# Nanobody substitutions against a DUF4258 domain

The target is an archaeal DUF4258 domain-containing protein.

Target sequence: MIYLYIPRYLFGQGRKILLSSHALQRADQRRISIELVRNALLCGKCEKTGKNSLRFCKRFRKGIVVCVAVQKNEVILVKTVEWKKS

Starting nanobody, numbered sequentially along the chain: QVQLQESGGGLVQAGGSLRLSCAASGSTSGIWAMGWYRQAPGKEREFVAAIFILGNTKYADSVKGRFTISRDNAKNTVYLQMNSLKPEDTAVYYCAVAKNPSGRNAYWGQGTQVTVSS

This is the structural model for those sequences.
Amino acid sequence: MIYLYIPRYLFGQGRKILLSSHALQRADQRRISIELVRNALLCGKCEKTGKNSLRFCKRFRKGIVVCVAVQKNEVILVKTVEWKKS
Amino acid sequence: QVQLQESGGGLVQAGGSLRLSCAASGSTSGIWAMGWYRQAPGKEREFVAAIFILGNTKYADSVKGRFTISRDNAKNTVYLQMNSLKPEDTAVYYCAVAKNPSGRNAYWGQGTQVTVSS
Repeated sequence: MIYLYIPRYLFGQGRKILLSSHALQRADQRRISIELVRNALLCGKCEKTGKNSLRFCKRFRKGIVVCVAVQKNEVILVKTVEWKKS
Repeated sequence: QVQLQESGGGLVQAGGSLRLSCAASGSTSGIWAMGWYRQAPGKEREFVAAIFILGNTKYADSVKGRFTISRDNAKNTVYLQMNSLKPEDTAVYYCAVAKNPSGRNAYWGQGTQVTVSS
């Protein structure tokens, strides 16, 4: 479980972003660096995909990183990460 | 590019109510949060209220119970219902949008004046 830096930004958001052990395993298997995951989560495009579900996407030189997450209480829990395929 | 247009400000007696609106146009997909800040003369801009992409809300302690933020997704518009207004609520109210949690991709409206007389 990795706690991501929560930048001091608009709206005083005190929400934590945590990477699950599954998401960490997927990042390692798919050779997605934690720095790219962090950047995609904090600076990427955000999309609601369900009642409590989010997707974060960011384009990098090597491809598009996709982070799939759910909100539980005051925490954003990242369930998995992947490279977007065409 | 997101353009924000505030409306609904004005002069109101203490104890009164006002409803602010902020309509977002342009590239409005992927909005992480929308909300309001305010700035009184001689003071720093301060957080008032926000509504986030999943619908949860947050309020400054000073307005909790009196102000309600809501959103109309079809119109990309956020509202601030301000009840039980006090002279201390007098400020320019700014709408803001953050497109991600870092706040680096953020947009601001021009502001609308709210004046609460005693």

All structures and binding effects here, however plausible, are computed rather than measured.

## Round 1

With G to L at position 30, the complex is likely looser than with the starting design, our first template. This CDR1 glycine only grazes target C46. Leucine reaches target K45, C46 and E47, but binder I53 loses contact with target L54. A greasy side chain may suit this charged patch poorly.

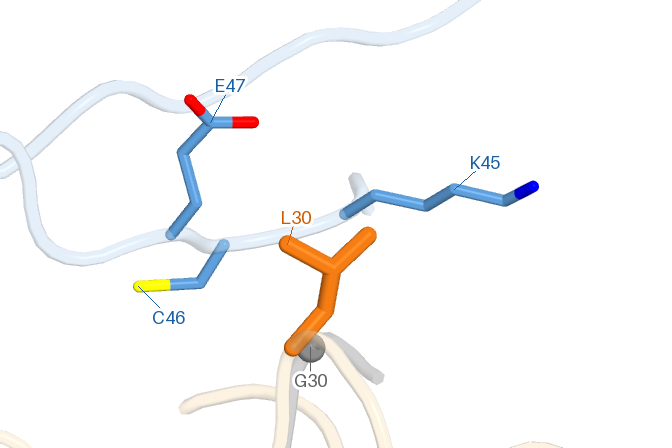
G to L at position 30 near target K45, C46 and E47, with the old side chain gray, the new one orange and target residues blue. Here and below, any dashes link polar atoms that lie close in one sampled model; some don't hold up in repeat predictions, and the text doesn't count them.

## Round 2

For the G to D variant at position 30, predicted affinity improves. Aspartate rests against target K45, while binder A98 loses contact with target F11. No salt bridge appears, but a negative charge plausibly suits the nearby lysine. D30 enters the template.

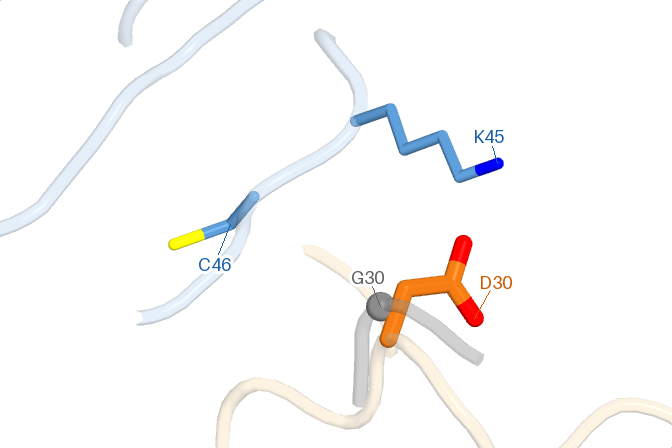
G to D at position 30, with target K45 and C46.

## Round 3

Here P to I at position 101 and A to T at position 106, both in CDR3, are examined. Together they enhance predicted binding. Isoleucine keeps proline's contacts with target L42 and F56 and adds a backbone hydrogen bond to L42, using an amide hydrogen that proline lacks. Threonine meets target L10 more fully than alanine.

Binder W32 loses target L54 and F56, and binder I53 loses target L54. Both substitutions are kept, though neither can be credited alone.

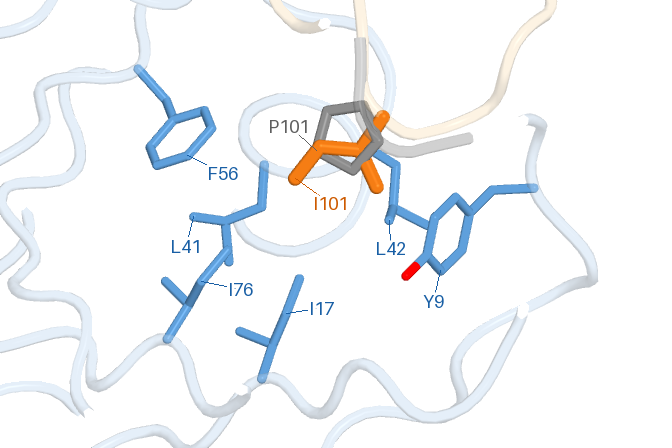
P to I at position 101, with target Y9, I17, L41, L42, F56 and I76.

## Round 4

K to S at position 58 yields a binder predicted to be about equivalent to the template. The CDR2 lysine skims target F11, G12 and Q13, whereas serine settles against Q13, apparently an even trade. The template keeps K58.

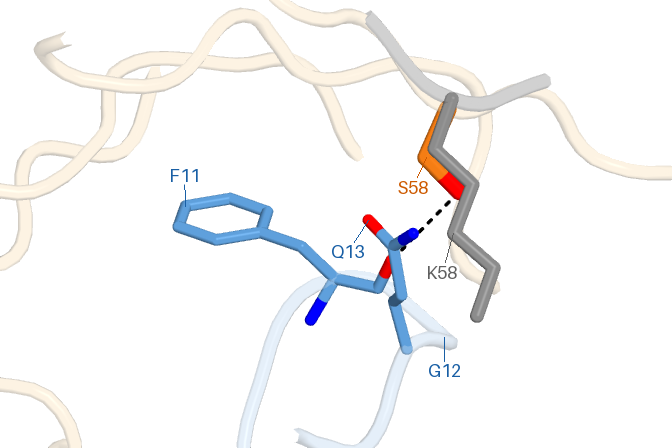
K to S at position 58, with target F11, G12 and Q13.

## Round 5

With F to V at position 52, the complex is likely far looser than with the template. This CDR2 phenylalanine lightly touches target F11 and R15, and valine only brushes R15. Binder I101 loses its side-on contact with target L42, while binder W32 regains target L54. The ring may fill space that supports neighboring contacts.

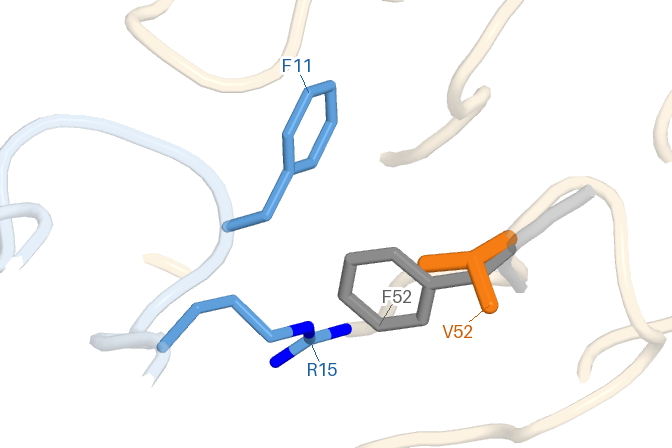
F to V at position 52, with target F11 and R15.

## Round 6

For the I to Y variant at position 53, predicted affinity declines sharply. The CDR2 isoleucine lies against target C46, E47 and K48. Tyrosine may be too bulky there, but the variant cannot be reliably placed on the target, so the cause is uncertain.

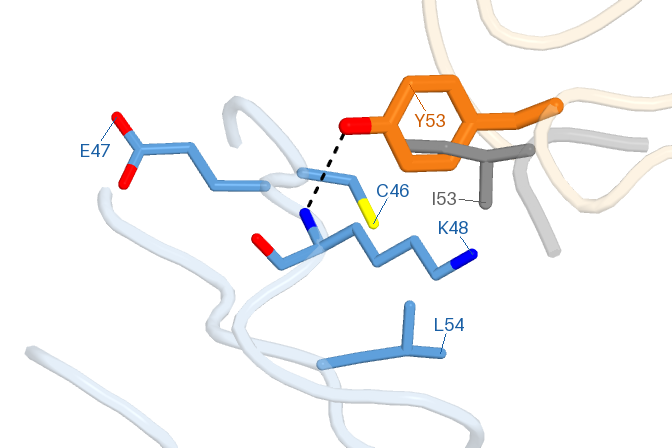
I to Y at position 53, with target C46, E47, K48 and L54.

## Round 7

Here N to D at position 56, in CDR2, is examined. It enhances predicted binding. Aspartate preserves asparagine's hydrogen bond to target Q71 and adds a salt bridge with target R15. The side chains are nearly the same shape, so charge probably explains the gain. D56 joins the template.

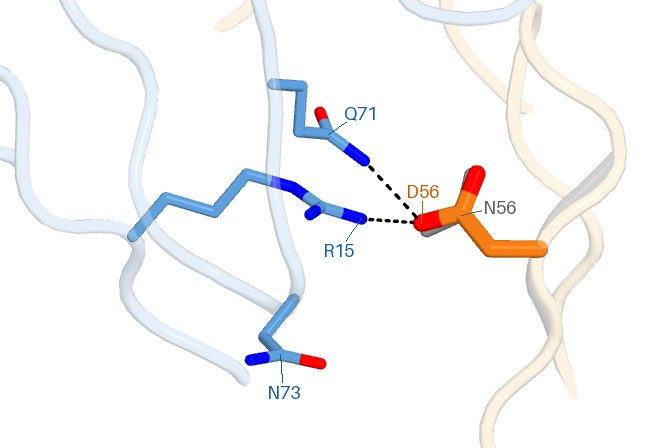
N to D at position 56, with target R15, Q71 and N73.

## Round 8

R to E at position 104 gives a binder expected to match the template. Glutamate sits closer against target C43 than the CDR3 arginine does, while binder I101 loses target I6. Charge seems to matter little here, and R104 stays.

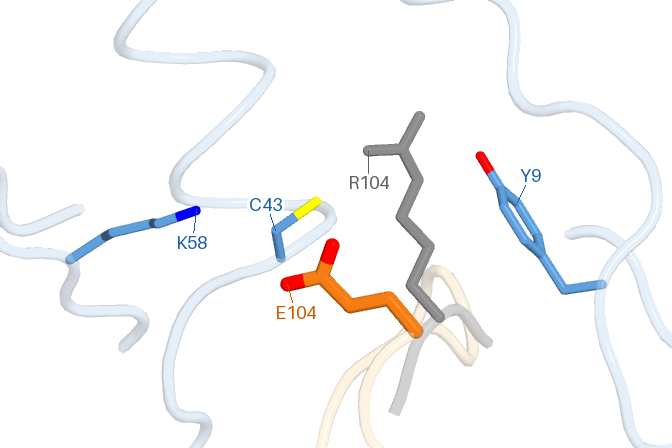
R to E at position 104, with target Y9, C43 and K58.

## Round 9

With G to R at position 103, the complex is likely looser. Glycine just skirts target Y9 and L10. Arginine leans on Y9, but binder I101 loses target I6. That loss also occurs harmlessly in round 8, so CDR3 may instead depend on glycine's flexibility.

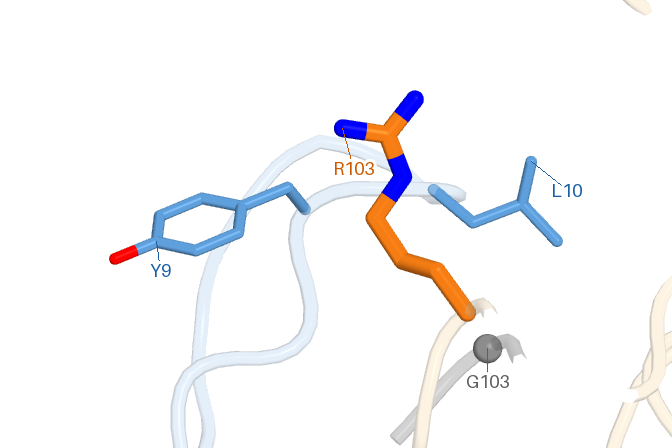
G to R at position 103, with target Y9 and L10.

## Round 10

For the D to Q variant at position 56, computed affinity declines. Glutamine still hydrogen bonds to target Q71 but, being neutral, gives up the salt bridge with target R15. This supports a role for the charge.

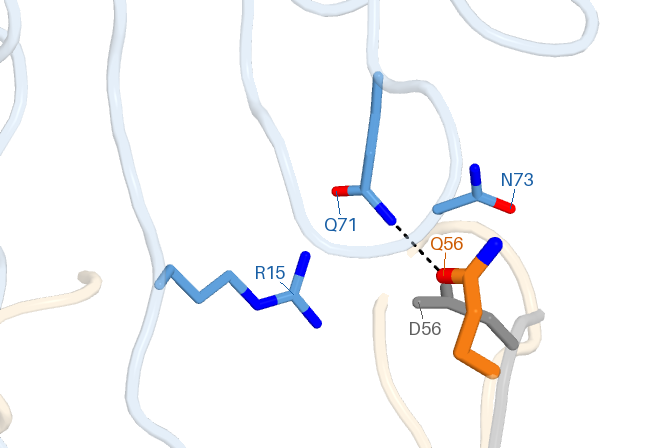
D to Q at position 56, with target R15, Q71 and N73.

## Round 11

Here F to W at position 52 is examined. It diminishes predicted binding. In this template phenylalanine nestles against target F11 and R15. Tryptophan keeps both and adds target Q13, while binder W32 gains target L54 and I76. These contacts do not explain the decline, though the larger ring may fit awkwardly.

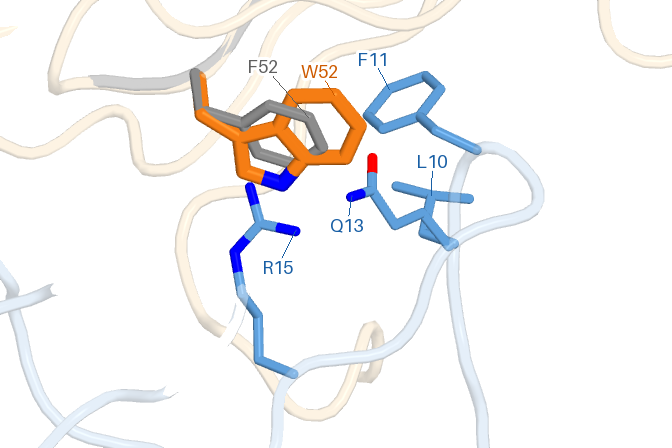
F to W at position 52, with target L10, F11, Q13 and R15.

## Round 12

F to T at position 52 and S to N at position 102, applied together, yield a much looser predicted binder. Threonine loses target F11 and scarcely reaches R15. In CDR3, asparagine retains the backbone-to-backbone hydrogen bond and contact with target L42, but loses serine's side-chain bond to that backbone.

Binder W32 also loses target R15, and binder I53 loses target C46 and E47. Either substitution could contribute, although round 5 casts suspicion on removing the ring.

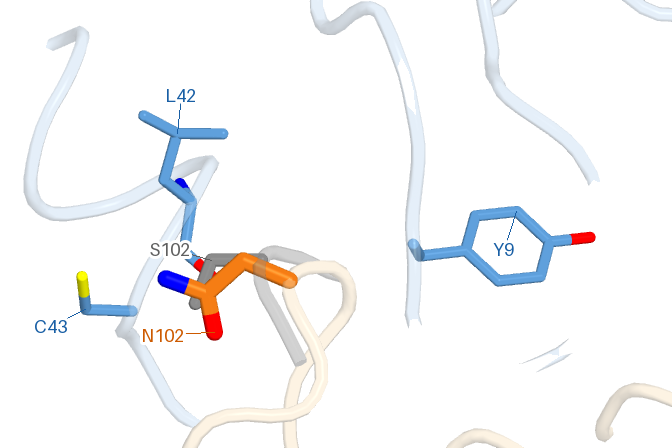
S to N at position 102, with target Y9, L42 and C43.

## Round 13

With F to S at position 52, the complex is likely far looser. Serine misses target F11 and only grazes R15. Binder I53 loses target C46, and binder I101 loses both its contact and its backbone bond with target L42. As with valine, shrinking this side chain seems to unsettle the wider interface.

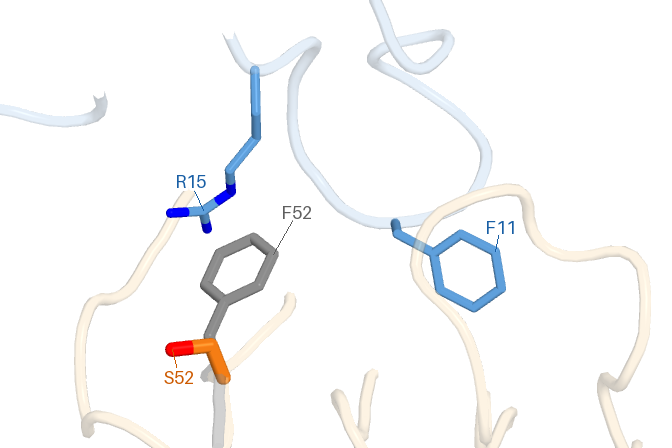
F to S at position 52, with target F11 and R15.

## Round 14

For the L to E variant at binder position 54, predicted affinity declines. The CDR2 leucine lies among target K48, N52, L54 and Q71. Glutamate forms a salt bridge with K48, hydrogen bonds to the N52 backbone and keeps the other contacts, while binder I53 regains target L54. The cost of stripping water from a charge beside that leucine may outweigh the new bonds.

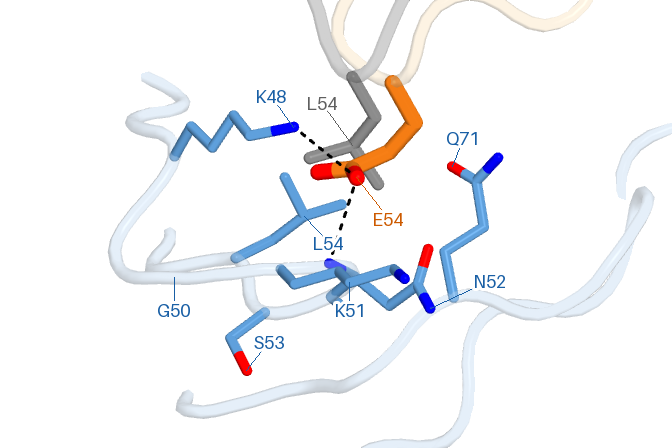
L to E at binder position 54, with target K48, G50, K51, N52, S53, L54 and Q71.

## Round 15

Here D to Y at position 56 is examined. It diminishes expected binding. Tyrosine rests on target Q71, but both the hydrogen bond to it and the salt bridge with target R15 disappear. Aromatic bulk seems a poor replacement for them.

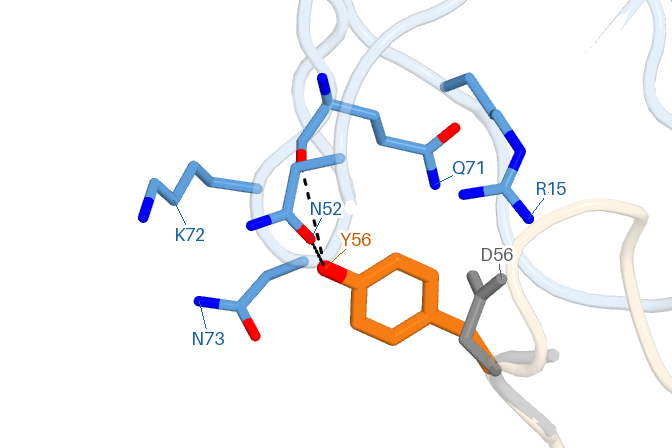
D to Y at position 56, with target R15, N52, Q71, K72 and N73.

## Round 16

F to Q at position 52 and K to Y at position 58, applied together, yield a far looser predicted binder. Glutamine trades contacts with target F11 and R15 for a hydrogen bond to target Q71. Tyrosine stays against target Q13 and hydrogen bonds to R15, but forfeits the salt bridge that lysine makes with target E74 in this template.

Binder W32 and D56 both lose their interactions with R15. The result fits the earlier ring removals, but the two effects cannot be separated.

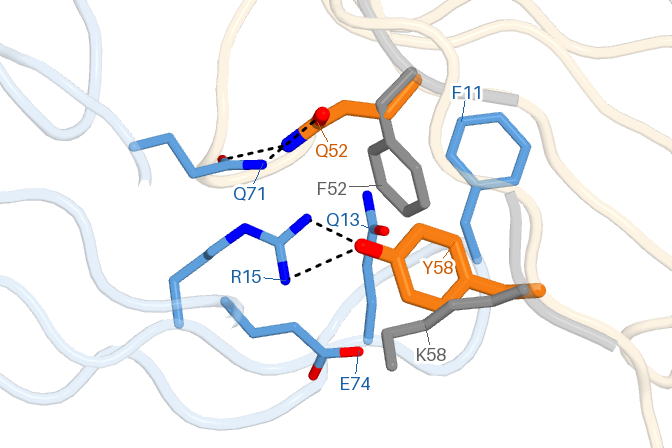
K to Y at position 58 and F to Q at position 52, with target F11, Q13, R15, Q71 and E74.

## Round 17

With D to S at position 56, the complex is likely looser. Short, neutral serine hardly reaches target R15 or Q71, losing both the salt bridge and the hydrogen bond. The template keeps D56.

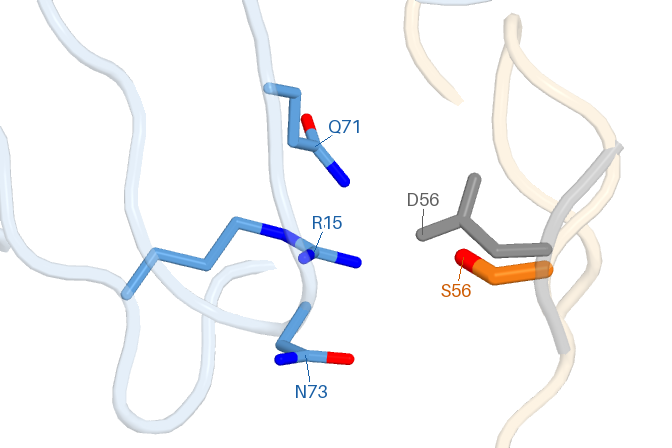
D to S at position 56, with target R15, Q71 and N73.

## What the target wants from a binder

The best design is the template from round 7, carrying D30, D56, I101 and T106. It is predicted to bind far better than the starting nanobody, with a confidently modelled interface.

Final sequence: QVQLQESGGGLVQAGGSLRLSCAASGSTSDIWAMGWYRQAPGKEREFVAAIFILGDTKYADSVKGRFTISRDNAKNTVYLQMNSLKPEDTAVYYCAVAKNISGRNTYWGQGTQVTVSS

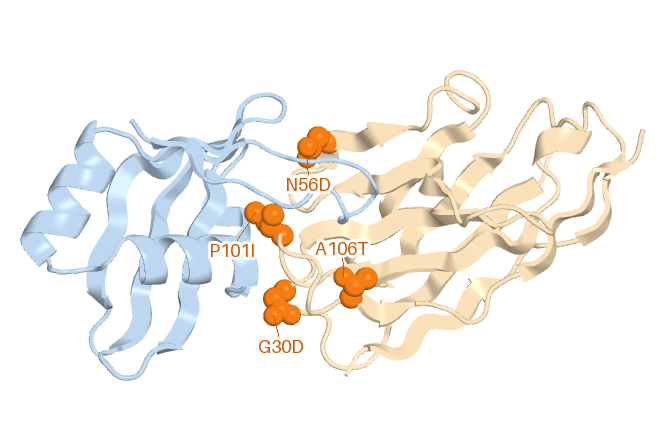
The final complex, with the target pale blue, the binder pale orange and side chains that differ from the start as orange spheres.

The predictions favor a largely hydrophobic core. Binder A33, Y37, F47, A50, A96 and A98, all untested, surround target F11, and Y37 hydrogen bonds to its backbone. Position 52 prefers phenylalanine against target F11 and R15, with binder W32 also touching R15. Binder I53 and L54 provide aliphatic cover from target C46 to K48 and around target L54, respectively. In CDR3, N100, I101 and S102 hold target L42, the latter two through hydrogen bonds to its backbone, although I101 is tested only alongside T106.

Around this core, the predictions favor aspartate at position 30, beside target K45, and at position 56, bridging to target R15 while bonding to Q71. Positions 58 and 104 each tolerate the lone substitution tried.

They disfavor small or oversized side chains at position 52, neutral ones at 56, leucine at 30, tyrosine at 53, glutamate at 54 and arginine at 103. Extra contacts, even a new salt bridge, do not by themselves make a tighter predicted binder.